# Shaping a minibinder against a DUF4145 domain-containing protein

The target is a DUF4145 domain-containing protein from Staphylococcaceae, or possibly one domain of it: MDNEKPMPETLFEYPSEIDKISKEFNNIITQSSNAEDLGYDHLAGIGYRKAIEFLVKDYLIEFKNEDRDSISSKLLSQCIKSIDDERIQNLAKAASWIGNDETHYIRKHIDKDIQDLKSFLHTLTSLVSFEIQISKAEDFINNN

The starting design is a 78-residue minibinder: MSAKEIRDFFNRFGPERGASRENVEDLEKYVRKRGKRGPITVDDLIEMISEFMTEDDEGSSDLADLLLFLALELAARR

Structure prediction before any mutation:
Amino acid sequence: MDNEKPMPETLFEYPSEIDKISKEFNNIITQSSNAEDLGYDHLAGIGYRKAIEFLVKDYLIEFKNEDRDSISSKLLSQCIKSIDDERIQNLAKAASWIGNDETHYIRKHIDKDIQDLKSFLHTLTSLVSFEIQISKAEDFINNN
Amino acid sequence: MSAKEIRDFFNRFGPERGASRENVEDLEKYVRKRGKRGPITVDDLIEMISEFMTEDDEGSSDLADLLLFLALELAARR
């Protein structure tokens, strides 16, 4: 009550390459971090999970050049199955907690697992960023 | 949150999220029924979202998304 100065907002940090492929990811991460700062951990967890959907879909559209209308109409689980890098696919499954019909446990405990969710999401953004950087190196080689 | 505010929010953001007018109207009715005893709170919206999150192929994901964005907007007004 006596402290009128708000605490600084905590922002989920991720590699800048992600902003180049997904503006929706940036927006939802900001909103989710604000909700977490306000004590809405369950809402923030739902928001972070939605961020995974934006990341996966925009990765397929913008980095893998898949058709936007086709990807946008698919379920997240279908999009994840189409990822050809097994590491990215498996991490997207873990981060999403989408339950692919096999694992609904995490959704019941979303507010208890928010730190695990954020950890998986952070690693996923790192792997996607790594793939983008490798592709840039390959393009450089192929164009020279 | 009033019924007018709910309608205005979804009219602004529903088309960008792929929601049909019929789905927005149904969601507005659903949200209003939940708020019968007072203004809609963030906790009310979270409870509603949880009811929709267990479905993979049943077409309720657009509704859950709209509820999520409404909840995030309402929380930010604090």

The binder's third and fourth helices lie against a largely helical site. There the target offers nonpolar Ile28, Leu43 and Ile46, the rings of Tyr40 and His42, and positively charged Arg49 and Lys50.

All structures and effects on binding here are computed, not measured. Each trial mutates the template, meaning the best design so far, and is compared with it.

## The connecting loop and its flanking helices

Binder Asp56 sits in a loop, without lasting contact with the target. Does D56L disrupt association?

Prediction: No, association is about the same. Leucine finds no steady partner either, which probably explains the indifference. The starting design remains the template.

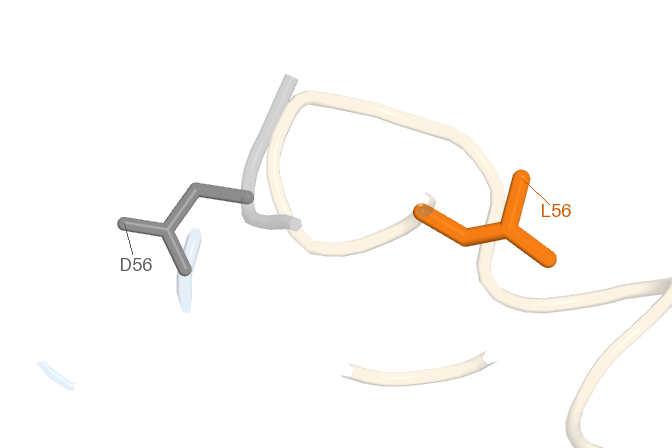
D56L, with the old side chain gray and the new orange; target residues, blue in other close-ups, are too distant to appear. The close-ups each come from a single predicted structure, whose polar contacts are dashed; the text goes by what most predictions agree on, which may be fewer bonds.

Binder Ser50 grazes target His42, Asp65 forms a salt bridge with target Lys50, Leu68 rests on target Ile46, Gly47 and Lys50, and Ala75 meets target Tyr40. Does S50A+D65K+L68M+A75P make a better binder?

Prediction: No, a far worse one, with no reliable placement on the target. Lysine would face a like charge and proline may break the fourth helix, though neither effect is isolated.

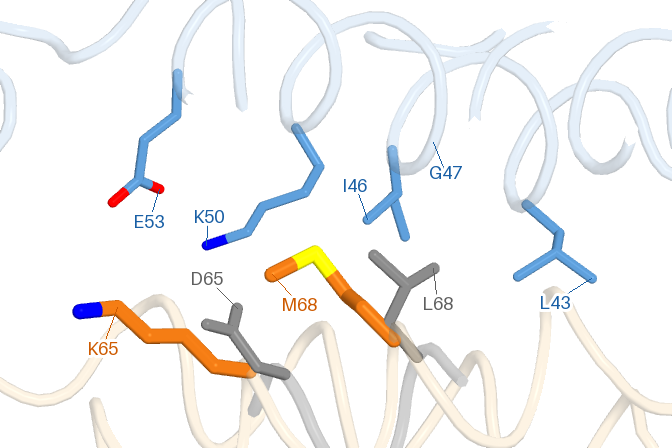
L68M and D65K, overlaid on the earlier pose beside target Leu43, Ile46, Gly47, Lys50 and Glu53.

Phe69, on the binder's fourth helix, lies against target Ile28 and Phe54. Would F69L raise or lower binding?

Prediction: Lower it, most likely. The new contacts are uncertain, but leucine keeps the nonpolar character, suggesting that the ring's size or shape matters.

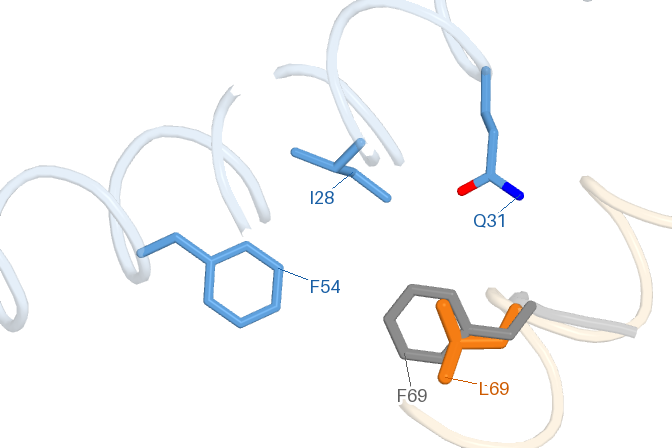
F69L beside target Ile28, Gln31 and Phe54.

Binder Ile46, on the third helix, touches target His42 and Leu43, while binder Ala75 meets target Tyr40. Could I46N+A75G weaken the interaction?

Prediction: Yes, it likely weakens it greatly, and no dependable arrangement emerges. Burying polar asparagine may be costly, and glycine may loosen its helix.

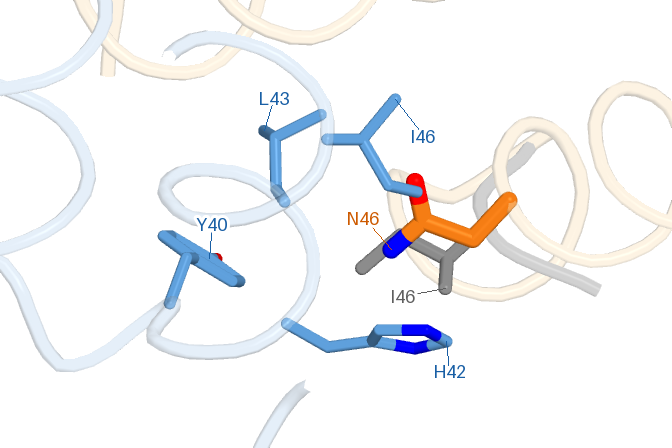
I46N, overlaid on the earlier pose near target Tyr40, His42, Leu43 and Ile46.

## Around target Ile28 and Leu43

Binder Leu68 covers target Ile46, Gly47 and Lys50; one turn along, Leu72 touches target Gln31 and Leu43. What's the verdict on L68Y+L72H?

Prediction: Unfavourable, with weaker binding and an uncertain position. Rings bearing polar groups may fit this surface less well than the leucines, though either mutation could be responsible.

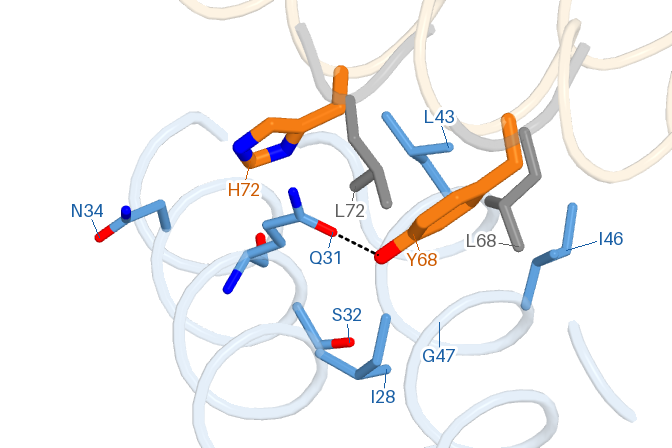
L68Y+L72H among target Ile28, Gln31, Leu43, Ile46 and Gly47.

Those same leucines face the middle of the site, with binder Ser50 near target His42 and binder Ala75 on target Tyr40. Does S50A+L68E+L72A+A75K disrupt association?

Prediction: Yes, severely. The complex cannot be modelled with confidence, plausibly because the fourth helix loses nonpolar bulk and gains charges on its contact face.

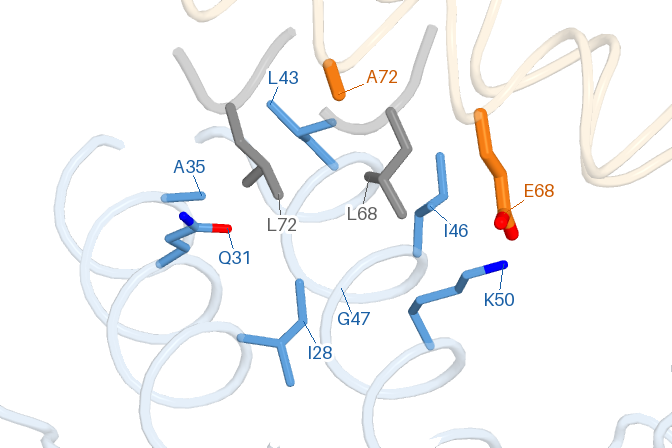
L68E and L72A near target Ile28, Gln31, Leu43, Ile46 and Lys50.

The template still has Phe69 against target Ile28 and Phe54. Does F69S make a better binder?

Prediction: No, a worse one, whose placement is unclear. Small, polar serine presumably cannot replace the ring's packing.

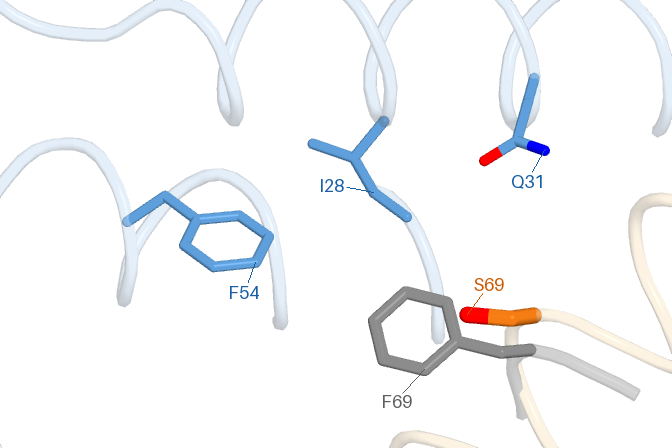
F69S beside target Ile28, Gln31 and Phe54.

Binder Ile46, Ala71 and Leu72 all touch target Leu43. Ile46 also meets target His42, which binder Ser50 brushes, and Leu72 reaches target Gln31. Would I46L+S50L+A71G+L72F raise or lower binding?

Prediction: Neither; binding likely stays similar, so the template stands. Binder Phe72 spans target Ile28, Gln31, Ser32, Ala35 and Leu43, and binder Leu50 reaches target Arg107. However, binder Leu46 loses target Leu43 and Gly71 only skims it. Gains and losses may cancel.

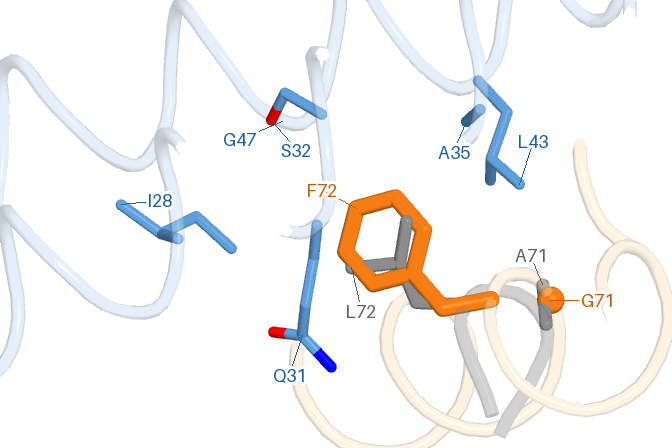
L72F and A71G with target Ile28, Gln31, Ser32, Ala35, Leu43 and Gly47.

Histidine offers a different ring where binder Phe69 meets target Ile28 and Phe54. Could F69H weaken the interaction?

Prediction: Yes, it likely does, leaving the contacts unresolved. With leucine, serine and histidine all falling short, this template seems to prefer a large nonpolar ring here.

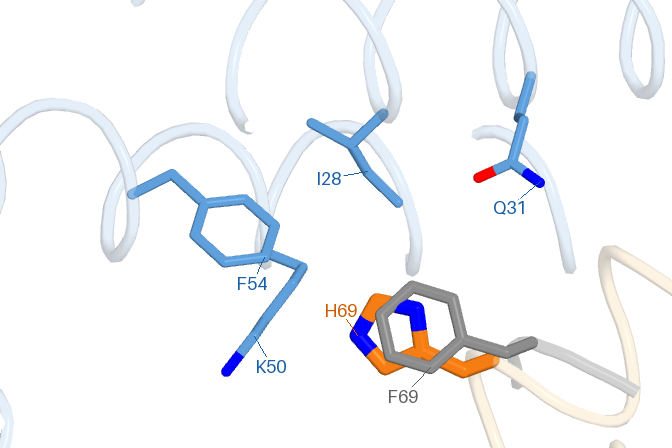
F69H near target Ile28, Gln31, Lys50 and Phe54.

## From target Tyr40 across the site

Binder Leu68 lies on target Ile46, Gly47 and Lys50, and binder Ala75 on target Tyr40. What's the verdict on L68P+A75E?

Prediction: Unfavourable, with much weaker binding and no trustworthy arrangement. Proline lacks the backbone hydrogen that helical bonding needs and may distort the helix, while glutamate may sit poorly against the tyrosine.

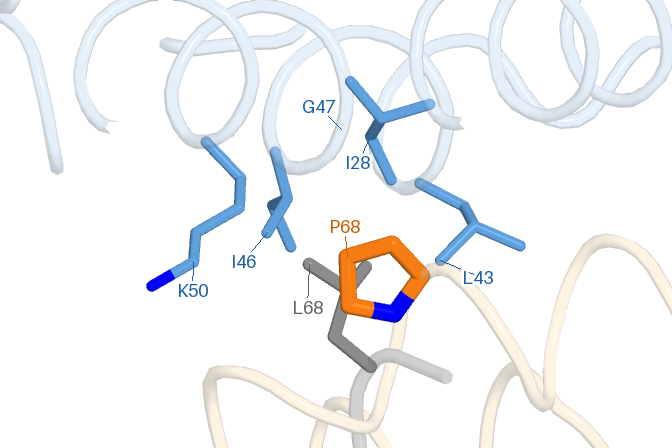
L68P, overlaid on the earlier pose by target Ile28, Leu43, Ile46, Gly47 and Lys50.

Binder Val42 touches target Tyr40, and Phe69 touches target Ile28 and Phe54. In the binder's loop, Asp56 has no steady partner and Asp57 grazes target Leu75. Does V42P+D56S+D57S+F69V disrupt association?

Prediction: Yes, badly, and the binder's position is uncertain. Losing Phe69 probably hurts again, and proline may disturb the third helix. No mutation so far is carried forward.

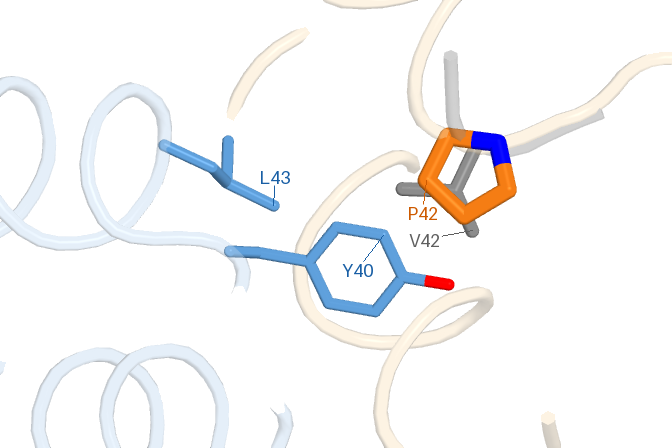
V42P beside target Tyr40 and Leu43.

Binder Leu72 contacts target Gln31 and Leu43. Does L72F alone make a better binder?

Prediction: Yes, it does, and this becomes the template. Phenylalanine keeps both partners and adds target Ile28, Ser32 and Ala35, apparently filling the space more fully. The binder shifts: its Arg78 reaches target Tyr40, while Leu68 leaves target Gly47 and Phe69 leaves target Phe54. The mutations that accompany L72F in the earlier trial seem, together, to offset its benefit.

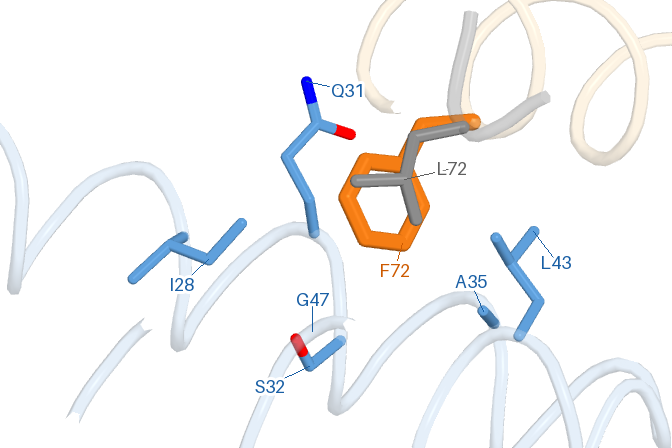
L72F among target Ile28, Gln31, Ser32, Ala35, Leu43 and Gly47.

Binder Ile46 now touches target His42, Leu43 and Ile46. On the fourth helix, Glu58 skims target Leu75, Ser61 lacks a steady partner, and Ala75 meets target Tyr40. Would I46A+E58L+S61R+A75V raise or lower binding?

Prediction: Raise it, most likely, and all four mutations join the template. Binder Ala46 retains target His42 and Leu43, Leu58 settles on target Ser73 and Leu75, Arg61 just reaches target Glu53, and Val75 adds target Ala35. Extra nonpolar packing at both ends of the fourth helix may help, but no mutation can be credited alone.

The binder also shifts. Its Ser50 gains a hydrogen bond to target His42 and Phe72 trades target Ala35 for Gly47, while Phe69 leaves target Ile28 and Arg17 loses its salt bridge to target Glu24.

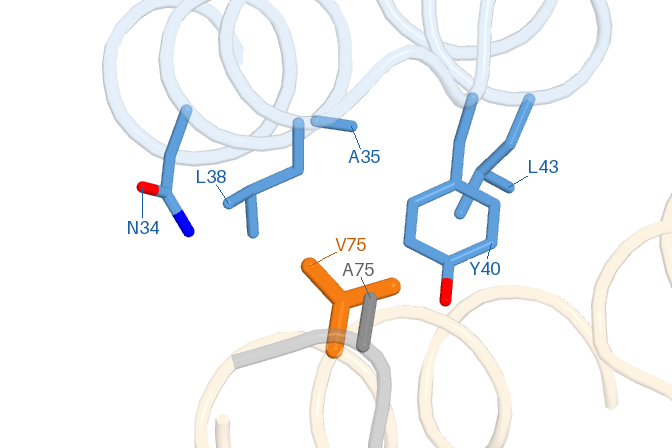
A75V with target Asn34, Ala35, Leu38, Tyr40 and Leu43.

Binder Asp56 now brushes target Leu75 and Ser77, while Phe72 nestles among target Ile28, Gln31, Ser32, Leu43 and Gly47. Could D56F+F72T weaken the interaction?

Prediction: Yes, it likely weakens it greatly, so neither mutation is kept. The binder moves, its Thr72 retains only target Gln31, and Phe56 finds no stable contact. Losing the ring at position 72 is the likelier cause.

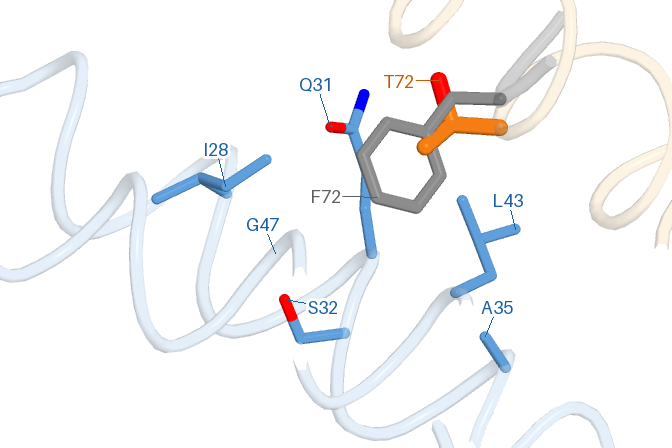
F72T among target Ile28, Gln31, Ser32, Ala35, Leu43 and Gly47.

## Around target His42

Binder Glu47 lightly touches target His42 and Arg107, and binder Ala71 rests on target Leu43. What's the verdict on E47K+A71L?

Prediction: Unfavourable, with weaker binding; the template stands. Binder Leu71 still meets target Leu43, but Lys47 has no steady partner. Binder Ser50, Leu58 and Val75 lose target His42, Ser73 and Ala35, respectively. Leucine may wedge the surfaces apart, or target Arg107 may repel the lysine.

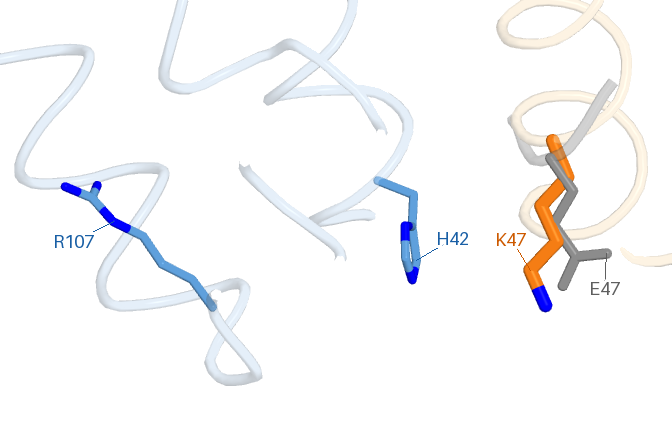
E47K near target His42 and Arg107.

Binder Val42 leans on target Tyr40, and binder Ser50 hydrogen-bonds to target His42. Does V42I+S50E disrupt association?

Prediction: No, association is promoted, and both mutations are kept. Binder Ile42 stays on target Tyr40, while Glu50 preserves the hydrogen bond and adds a salt bridge to target Arg49. That charge pairing is a plausible reason, although the larger isoleucine may contribute.

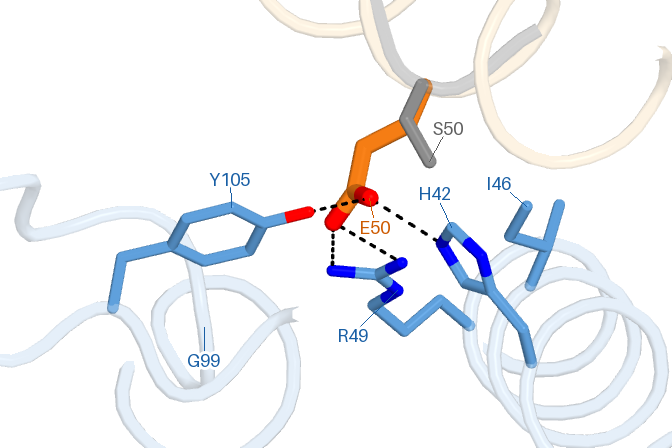
S50E with target His42, Ile46, Arg49, Gly99 and Tyr105.

## The whole interface

The best design carries V42I+I46A+S50E+E58L+S61R+L72F+A75V and is predicted to bind far better than the start, with a confidently modelled interface: MSAKEIRDFFNRFGPERGASRENVEDLEKYVRKRGKRGPITIDDLAEMIEEFMTEDDLGSRDLADLLLFLAFELVARR

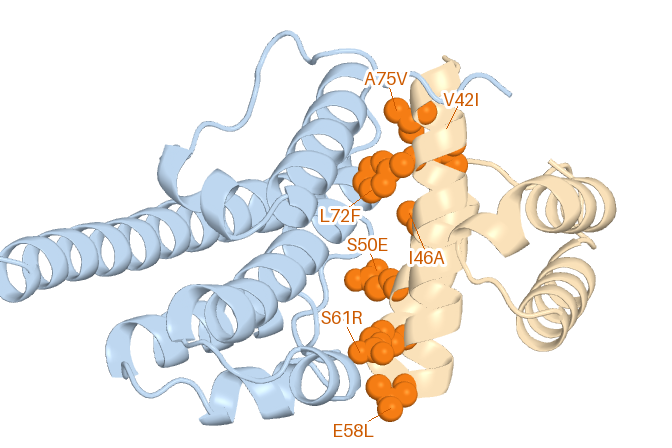
The final complex, with the target pale blue, the binder pale orange and the mutated side chains as orange spheres.

The predictions favor a nonpolar core built around binder Phe72, which lies against target Ile28, Gln31, Ser32, Leu43 and Gly47. It is the only gain traced to a single mutation. Nearby, the binder's small Ala46 and Ala71 accommodate target Leu43, Ile49 and Met53 cover target Ile46, and Leu68 rests on target Lys50. Toward the edges, binder Ile42 and Val75 meet target Tyr40, and Leu58 meets target Ser73 and Leu75.

Around that core, the favored design matches charges: binder Glu50 with target Arg49, Asp65 with target Lys50, and Arg61 with target Glu53, despite the target's positive Lys57 close by. Binder Arg61 also hydrogen-bonds to the backbone of target Ser72 and Lys74, and Arg78 hydrogen-bonds to target Tyr40.

Judging from combined mutations, the predictions disfavor proline in the contacting helices, charge at binder positions 68 and 75, and small or polar residues at 72. Nonpolar side chains at 56 find no partner. Phe69 is safest retained, since each replacement lowers the starting design's predicted binding, although its original contacts are absent from the final interface.